# Design review: a minibinder against NAD(P)H-dependent oxidoreductase subunit E

The surface this binder covers is a greasy patch framed by charge. Two helical stretches supply its middle, where an aromatic ring and aliphatic side chains sit beside small hydroxyl residues. The surrounding loops add more hydrophobic side chains, exposed backbone and several acidic groups. The target is NAD(P)H-dependent oxidoreductase subunit E from Thermodesulfobacteriota, and the chain shown may be only one domain of it. The binder is a 68-residue minibinder that meets this surface mainly through three strands.

Every structure and every outcome below is computed; no binding has been measured.

Target sequence: MAVTQKALPLTEEPLDSEFLDGVLQKNEYDTENVIMILQDITARYNYLPEVTLTYVARKLNIPISHIFSVATFYKAFSLTPRGKYIINVCTGTACHVRGAEKIKETIEGRLHIHEGETTEDLMFTLDTVRCLGCCALGPVITVNEKSHGGLDRKKTASLIEQYEKDS

Starting binder sequence: GSARLIKYNIINDPEHGESIIFLQIVHDGRLMPKPFLDKRPLSEEEVAALRKFFEERPDEVAEIALNQ

Backbone model:
């Protein structure tokens, strides 16, 4: 049985020029649509592989610095692969009052990541969102769109431990 | 903690007079992309020297990148 390497599981993304040309054509090869182009790439890969950024910049004939600036400015974009489990912590007003910050701090401490980051083993990404549509159940997080409400520090740590075992 | 370099790409854009050195590092269990913009293209000699440096001293490279 082959041993799967856990550390540094980043793999090179092969360049899918057919997909990228389709995205560019949908956006009419218009430099004003860079954000929409990057949104489509993110929808396909769940992040922005650097090879796709260089391809798009070349096809649009814009400076490479411009596309990287857009990719790093917007919170919705990431230059690193996202984790198997995407944890979203609600930071809306109702969840804030009920202690969402403590829940976020617990996750950050246990996983050793900050908001917007991914663990080295690609198991978890931590994000924040303003509204999950279930703030009345707060504090609420989602893990891959599965809601978990009524959390405190101990319940949060136990929940993460459950997902770690599912690896 | 210590930092590790796990990937690099040297992106040279002479048509726009710039280059980007993209480093992917790991520090304290976190994946950290580090794009470094230079407002000039890199020569073939500079690319070769950077490639040699990155491949021969990846931990030193990661430590430098972390402190930028």
């Amino acid at each position: 049985m082959a041993v799967t390497q856990k550390a540094l599981p980043l793999t090179e993304e092969p360049l899918d020029s057919e997909f990228l040309d389709g995205v560019l054509q949908k956006n009419e090869y218009d430099t004003e649509n860079v954000i929409m182009i990057l949104q489509d790439i993110t929808a396909r890969y769940n992040y922005l592989p650097e090879v796709t950024l260089t391809y798009v910049a070349r096809k649009l004939n814009i400076p490479i610095s411009h596309i990287f600036s857009v990719a790093t400015f917007y919170k919705a974009f990431s230059l690193t692969p996202r984790g198997k489990y995407i944890i979203n912590v609600c930071t809306g007003t109702a969840c804030h009052v009920r202690g969402a910050e403590k829940i976020k701090e617990t996750i950050e401490g246990r996983l050793h990541i900050h908001e917007g980051e991914t663990t080295e083993d690609l198991m978890f990404t931590l994000d924040t969102v303003r509204c999950l549509g279930c703030c009345a159940l707060g504090p609420v997080i989602t893990v891959n769109e599965k809601s978990h409400g009524g959390l405190d520090r101990k319940k949060t740590a136990s929940l993460i431990e459950q997902y770690e075992k599912d690896s | 903690g210590s930092a590790r370099l796990i990937k690099y790409n040297i992106i040279n854009d002479p048509e726009h007079g710039e280059s980007i050195i993209f480093l992917q590092i790991v520090h304290d269990g976190r994946l950290m992309p580090k794009p470094f913009l230079d407002k000039r293209p890199l020569s073939e000699e500079e690319v070769a020297a950077l490639r040699k440096f990155f491949e021969e001293r990846p931990d030193e490279v990661a430590e430098i990148a972390l402190n930028q």

On the target, the helices contribute E50, V51, T54, I64, S65, F68 and T72. The loops contribute residues around L10, N61 to P63, L79 to P81 and H112 to L122. Each mutant below is compared with the current lead, beginning with the starting design.

## P33S with E55T

Binder P33 sits in strand 3 and E55 in helix 1. The starting design has no reliable predicted pose, so their old contacts cannot be described. When P33S and E55T are applied together, predicted contact with the target should strengthen greatly. The S33 side chain hydrogen-bonds to the backbone of target L79 and to T80, its backbone also bonds to T80, and it rests against L79. T55 has no lasting contact. Serine offers a hydroxyl that proline lacks, which probably helps, though the two mutations are not separated. This mutant becomes the current lead.

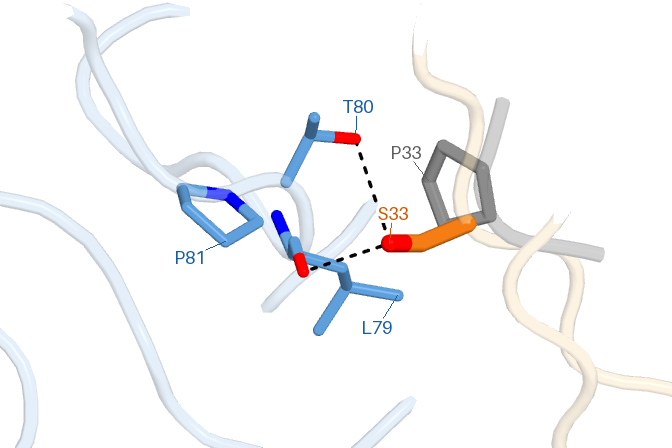
P33S in close-up, with the old side chain gray, the new one orange and target residues L79, T80 and P81 blue. In every panel, a dashed line is a polar contact in that particular model; some don't hold up in repeat predictions, and the text doesn't count them.

## I20L

I20, in strand 2 of the binder, lies against target I64 and F68. The binder with I20L is predicted to be a comparable hit to the current lead. L20 meets the same two residues, while neighboring I11 loses its contact with F68. Leucine and isoleucine are similar in size and greasiness, which likely explains the tie. The lead keeps I20.

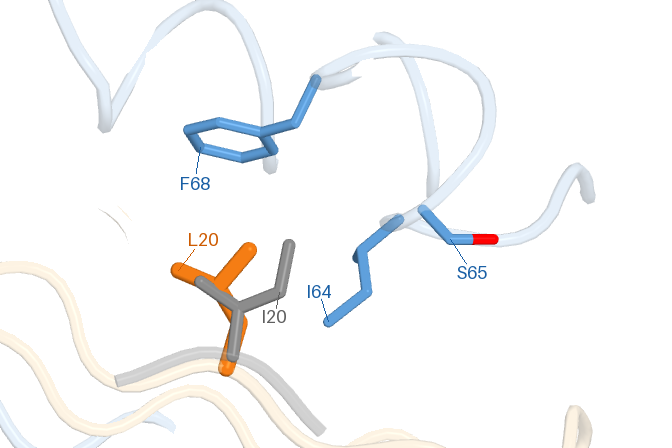
I20L beside target residues I64, S65 and F68.

## Q24Y with P35I

Q24 in strand 2 touches target T11, and P35 in strand 3 nestles against F68 and L79. Q24Y with P35I was evaluated for its effect on binding to the target, and the predicted call is unfavorable. Y24 does gain a side-chain hydrogen bond to the L79 backbone and contact with P81, and I35 holds on to F68 and L79. But S33 loses its bond to the L79 backbone, its packing there and its backbone bond to T80. Bulky tyrosine may be disturbing S33, although P35I could share the blame. The lead stands.

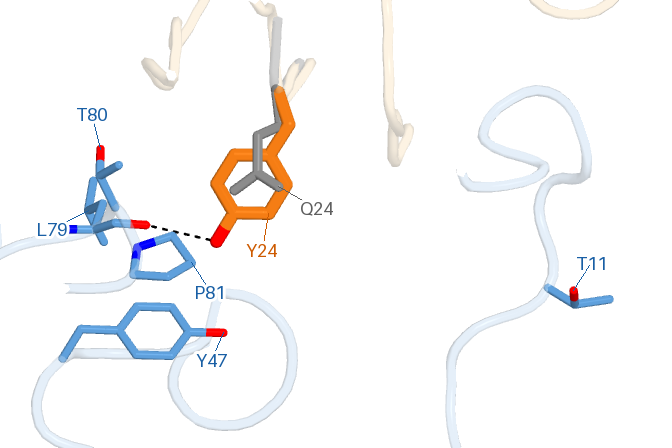
Q24Y with target residues T11, Y47, L79, T80 and P81.

## E18F with V26L

Both positions are in strand 2. The E18 side chain hydrogen-bonds to target S65, at its backbone and at the residue's own side, while V26 rests on E120. The predicted grip of the E18F and V26L variant on the target loosens severely. No trustworthy pose remains, so new contacts cannot be read. Phenylalanine cannot replace glutamate's hydrogen bonds, a plausible reason for the loss, but V26L is not tested apart from it. The lead is unchanged.

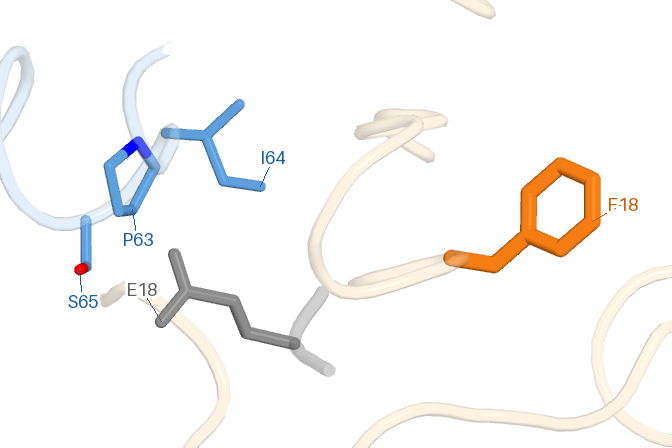
E18F laid onto the earlier design's pose, near target residues P63, I64 and S65.

## E18Y with F22I

E18 again starts with its hydrogen bonds to S65. F22, also in strand 2, covers target E50, F68 and L79. In the event of E18Y with F22I, predicted affinity for the target will probably decrease by a large margin. Once more there is no dependable pose to inspect. Tyrosine is polar but lacks glutamate's charge, and isoleucine lacks phenylalanine's ring; either change could matter, and the pair does not say which. The lead carries on as before.

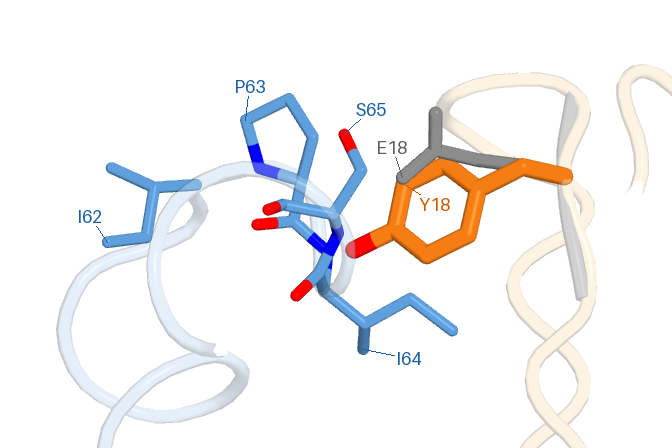
E18Y laid onto the earlier design's pose, near target residues I62, P63, I64 and S65.

## I11F with H16L and L37F

I11 in strand 1 sits on target I64 and F68. H16, in a loop, covers N61, I62 and P63, and L37 in strand 3 rests on S65. Versus the current lead, the I11F, H16L and L37F variant is predicted to be the weaker binder. F11 moves to T54 and I64, L16 makes only light contact with the N61 to P63 loop, and F37 adds F68 to S65. E18 gains contact with P63 and I64, but D13 loses its hydrogen bond to the I64 backbone and its packing on I64, and F22 lets go of L79. The added aromatic bulk may be shifting the neighbors, though no single mutation can be held responsible. The lead stays put.

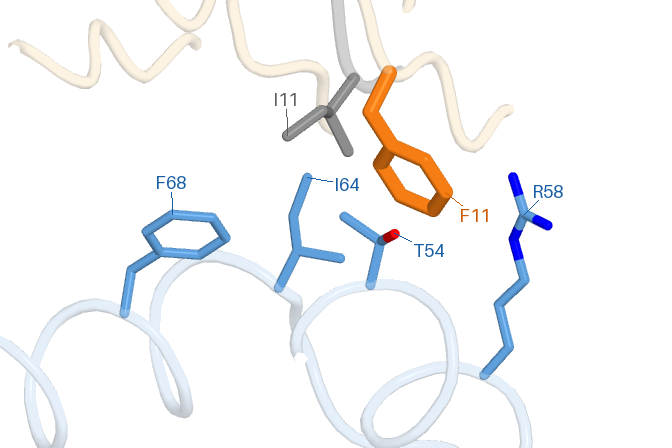
I11F with target residues T54, R58, I64 and F68.

## N9E

N9, in strand 1, only grazes target E50 and V51. When N9E is applied, predicted contact with the target should weaken drastically. E9 settles against E50, placing two negative charges close together. K7 loses its salt bridge with E50 and S33 its hydrogen bond to T80, while I11 picks up contact with E50. Charge repulsion is the likely reason. N9 stays in the lead.

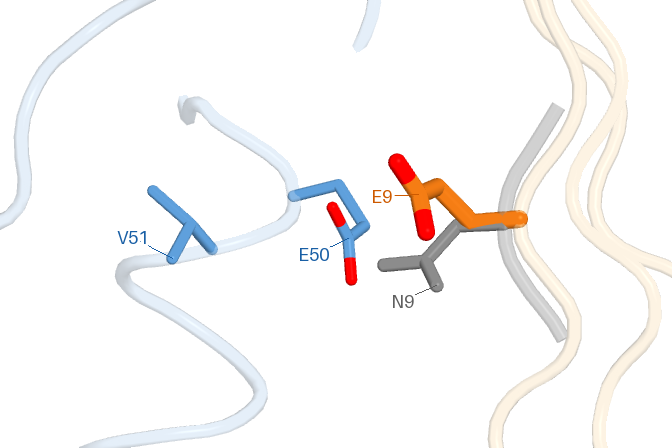
N9E facing target residues E50 and V51.

## F22N with R30Q and S33T

F22 covers target E50, F68 and L79. R30, in strand 3, contacts I113, H114 and E117, with a hydrogen bond to H114 and a salt bridge to E117. S33 holds L79 and T80. The binder with F22N, R30Q and S33T is predicted to be a far weaker hit than the current lead. N22 trades its hydrophobic contacts for a hydrogen bond to E50; Q30 keeps only E117, through a hydrogen bond and packing; T33 loses the bond to the L79 backbone but keeps its other contacts. Elsewhere, K7 loses its salt bridge with E50, I11 leaves I64 for E50, L31 leaves P81 and P35 gains T72. Swapping a large ring for a small polar group probably hurts, but the three mutations remain entangled. The lead is not replaced.

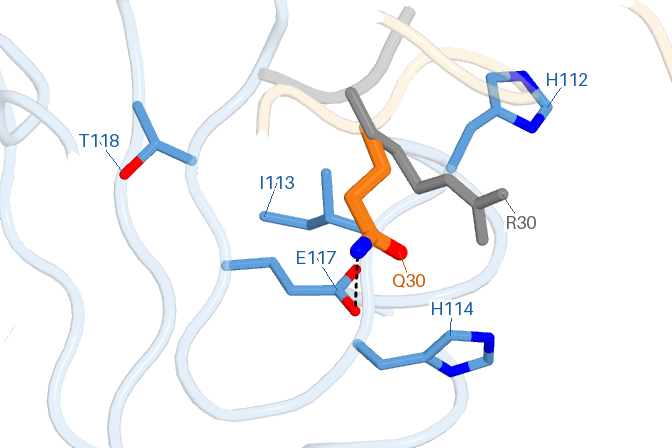
R30Q with target residues H112, I113, H114, E117 and T118.

## D13E with I20L

D13, in strand 1, hydrogen-bonds through its side chain to the backbone of target I64 and packs on that residue. I20 lies on I64 and F68. D13E with I20L was evaluated for its effect on binding to the target, and the predicted call is unfavorable. E13 forms a salt bridge with R58 and still touches I64, but the backbone bond is gone. L20 keeps its contacts, L37 gains I64, and I11 loses both I64 and F68. Since I20L alone is predicted neutral, suspicion falls on D13E: glutamate's extra length may carry the charge past the I64 backbone. Neither mutation is kept.

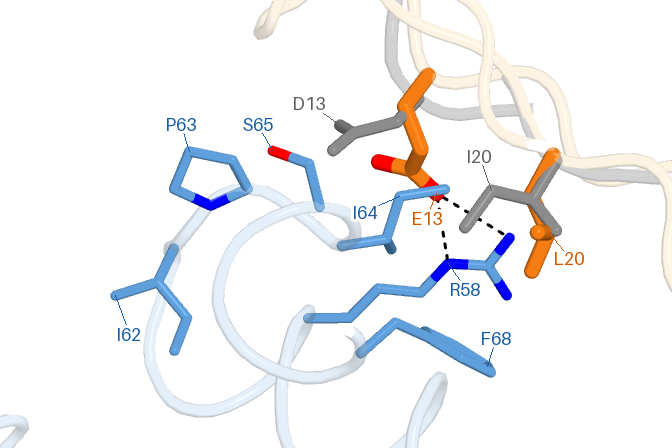
D13E and I20L with target residues R58, I62, P63, I64, S65 and F68.

## I11L

I11 begins on target I64 and F68. The predicted grip of the I11L variant on the target neither tightens nor loosens. L11 keeps F68 and exchanges I64 for T54. One aliphatic side chain replaces another of equal size, so an even result is unsurprising. The lead retains I11.

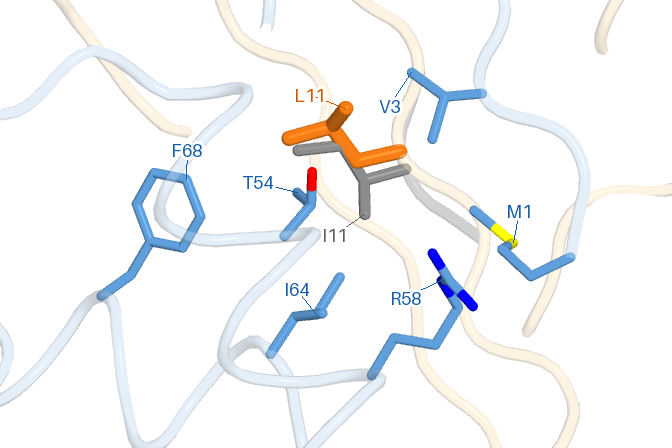
I11L among target residues M1, V3, T54, R58, I64 and F68.

## L37Q

L37 rests on target S65. In the event of L37Q, predicted affinity for the target will probably decrease. Q37 still sits on S65, so the contacts do not explain the drop. A polar side chain in place of a hydrophobic one is a possible cause, no more than that. L37 remains.

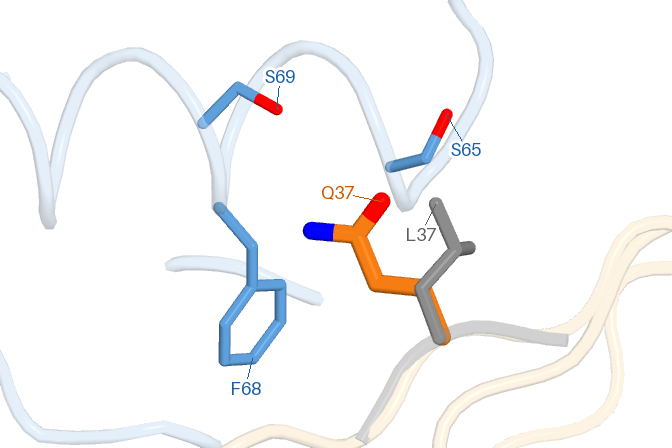
L37Q with target residues S65, F68 and S69.

## R4S

R4, in strand 1, forms a salt bridge with target E120. Versus the current lead, the R4S variant is predicted to be the weaker binder. S4 has only a glancing contact with target V3, and K7 also loses its salt bridge with E50. Serine is short and uncharged, so it cannot answer the acidic E120. R4 is retained.

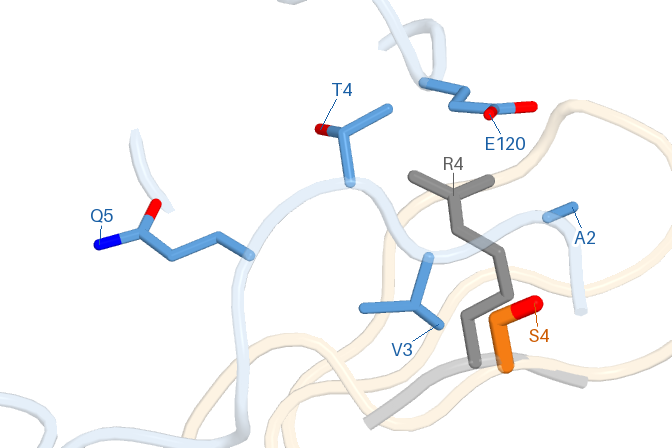
R4S with target residues A2, V3, T4, Q5 and E120.

## R30A

R30 packs on target I113, H114 and E117, hydrogen-bonds to H114 and pairs with E117. When R30A is applied, predicted contact with the target should strengthen. A30 keeps only its packing on I113 and E117. The contacts do not explain this gain, since a salt bridge and a hydrogen bond disappear; perhaps the long, flexible arginine costs more to hold in place than it returns. The current lead now carries R30A along with P33S and E55T.

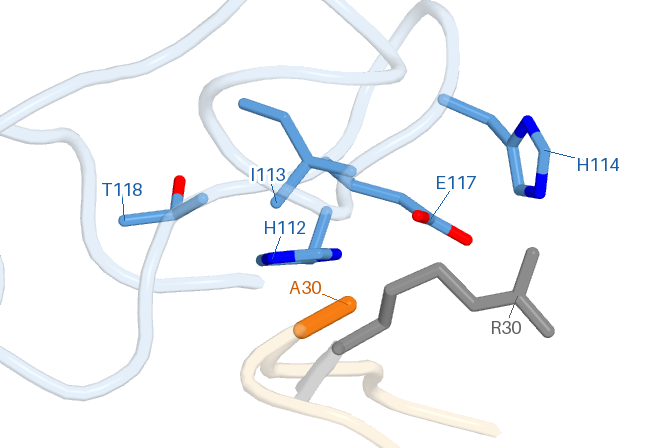
R30A with target residues H112, I113, H114, E117 and T118.

## I20V

I20 still lies on target I64 and F68. The binder with I20V is predicted to be a weaker hit than the current lead. V20 reaches the same two residues, so the contact pattern shows no difference. Valine is smaller, and probably fills the greasy patch less well. I20 is kept.

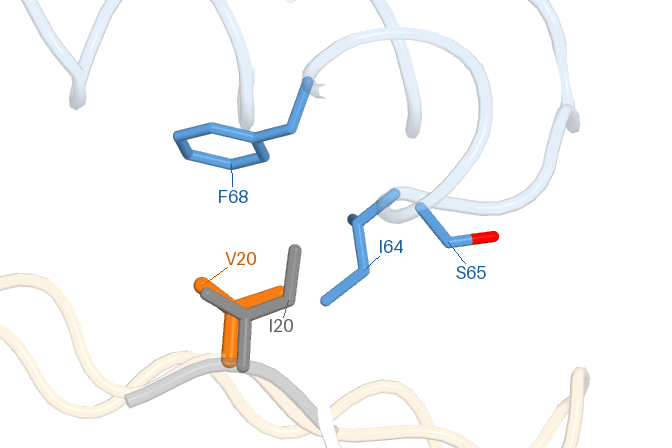
I20V with target residues I64, S65 and F68.

## K7M

K7, in strand 1, packs on target E12 and forms a salt bridge with E50. K7M was evaluated for its effect on binding to the target, and the predicted call is strongly unfavorable. The mutant has no dependable pose. Methionine has similar reach but no charge, so it cannot pair with E50, the likely reason for the collapse. K7 stays.

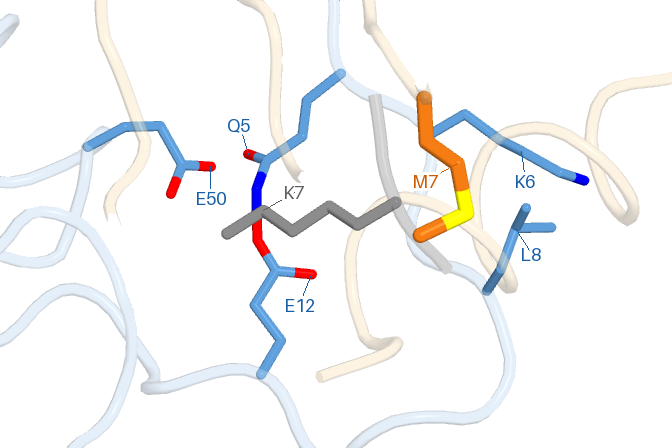
K7M laid onto the earlier design's pose, near target residues Q5, K6, L8, E12 and E50.

## S2P with I20L and Q24R

S2, in a loop near the start of the binder, has no lasting contact. I20 covers target I64 and F68, and Q24 lightly brushes L79 and P81. The predicted grip of the S2P, I20L and Q24R variant on the target tightens. R24 gains a side-chain hydrogen bond to the L79 backbone and packs on P81. L20 keeps its two partners, P2 still touches nothing steadily, and D13 loses its packing on I64. The new bond from R24 is a reasonable explanation, but the three mutations are not separated. All three join the lead.

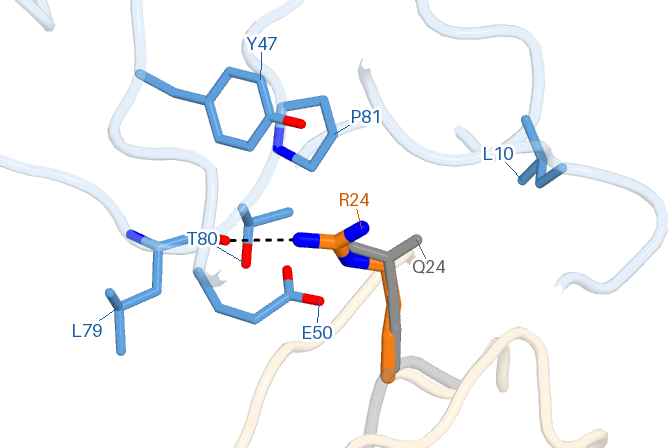
Q24R with target residues L10, Y47, E50, L79, T80 and P81.

## The final design

This last mutant is the overall best, predicted to bind far better than the starting design. It carries S2P, I20L, Q24R, R30A, P33S and E55T.

Final binder sequence: GPARLIKYNIINDPEHGESLIFLRIVHDGALMSKPFLDKRPLSEEEVAALRKFFTERPDEVAEIALNQ

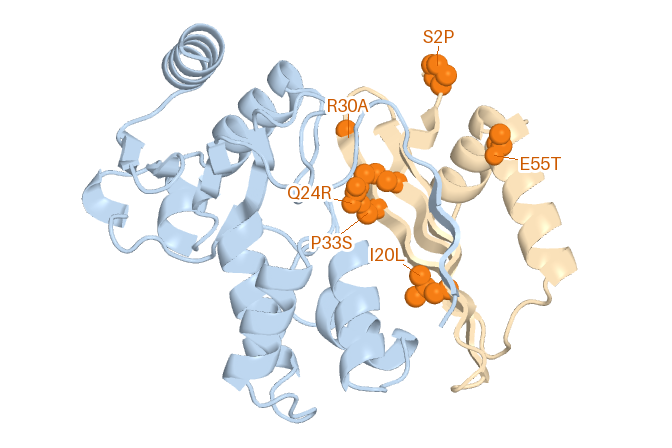
The whole final complex, with the target pale blue, the binder pale orange and the side chains that differ from the start as orange spheres.

## What this target wants from a binder

The predictions favor a hydrophobic center on target I64 and F68. Positions 11 and 20 accept leucine or isoleucine, while valine at 20 looks too small. F22 and P35 extend this center to L79; changes at either were tried only in combinations that fared worse, so their separate worth is open. Position 37 favors leucine over glutamine.

Around that center, charge needs to be complementary. K7 facing E50 and R4 facing E120 are the clearest cases, and a negative charge at position 9 is best avoided. Yet a salt bridge is no guarantee of value: alanine is preferred to arginine at position 30.

The polar positions seem to call for precise fits. D13 bonds to the I64 backbone and E18 to S65; their replacements fared poorly, but always alongside other mutations. At the L79 to T80 edge, serine at 33 and arginine at 24 coexist in the final design, whereas tyrosine at 24 came with the loss of S33 contacts. The predictions therefore favor keeping S33's bonds intact when changing anything beside it, and testing S2P, Q24R and E55T singly before relying on any of them.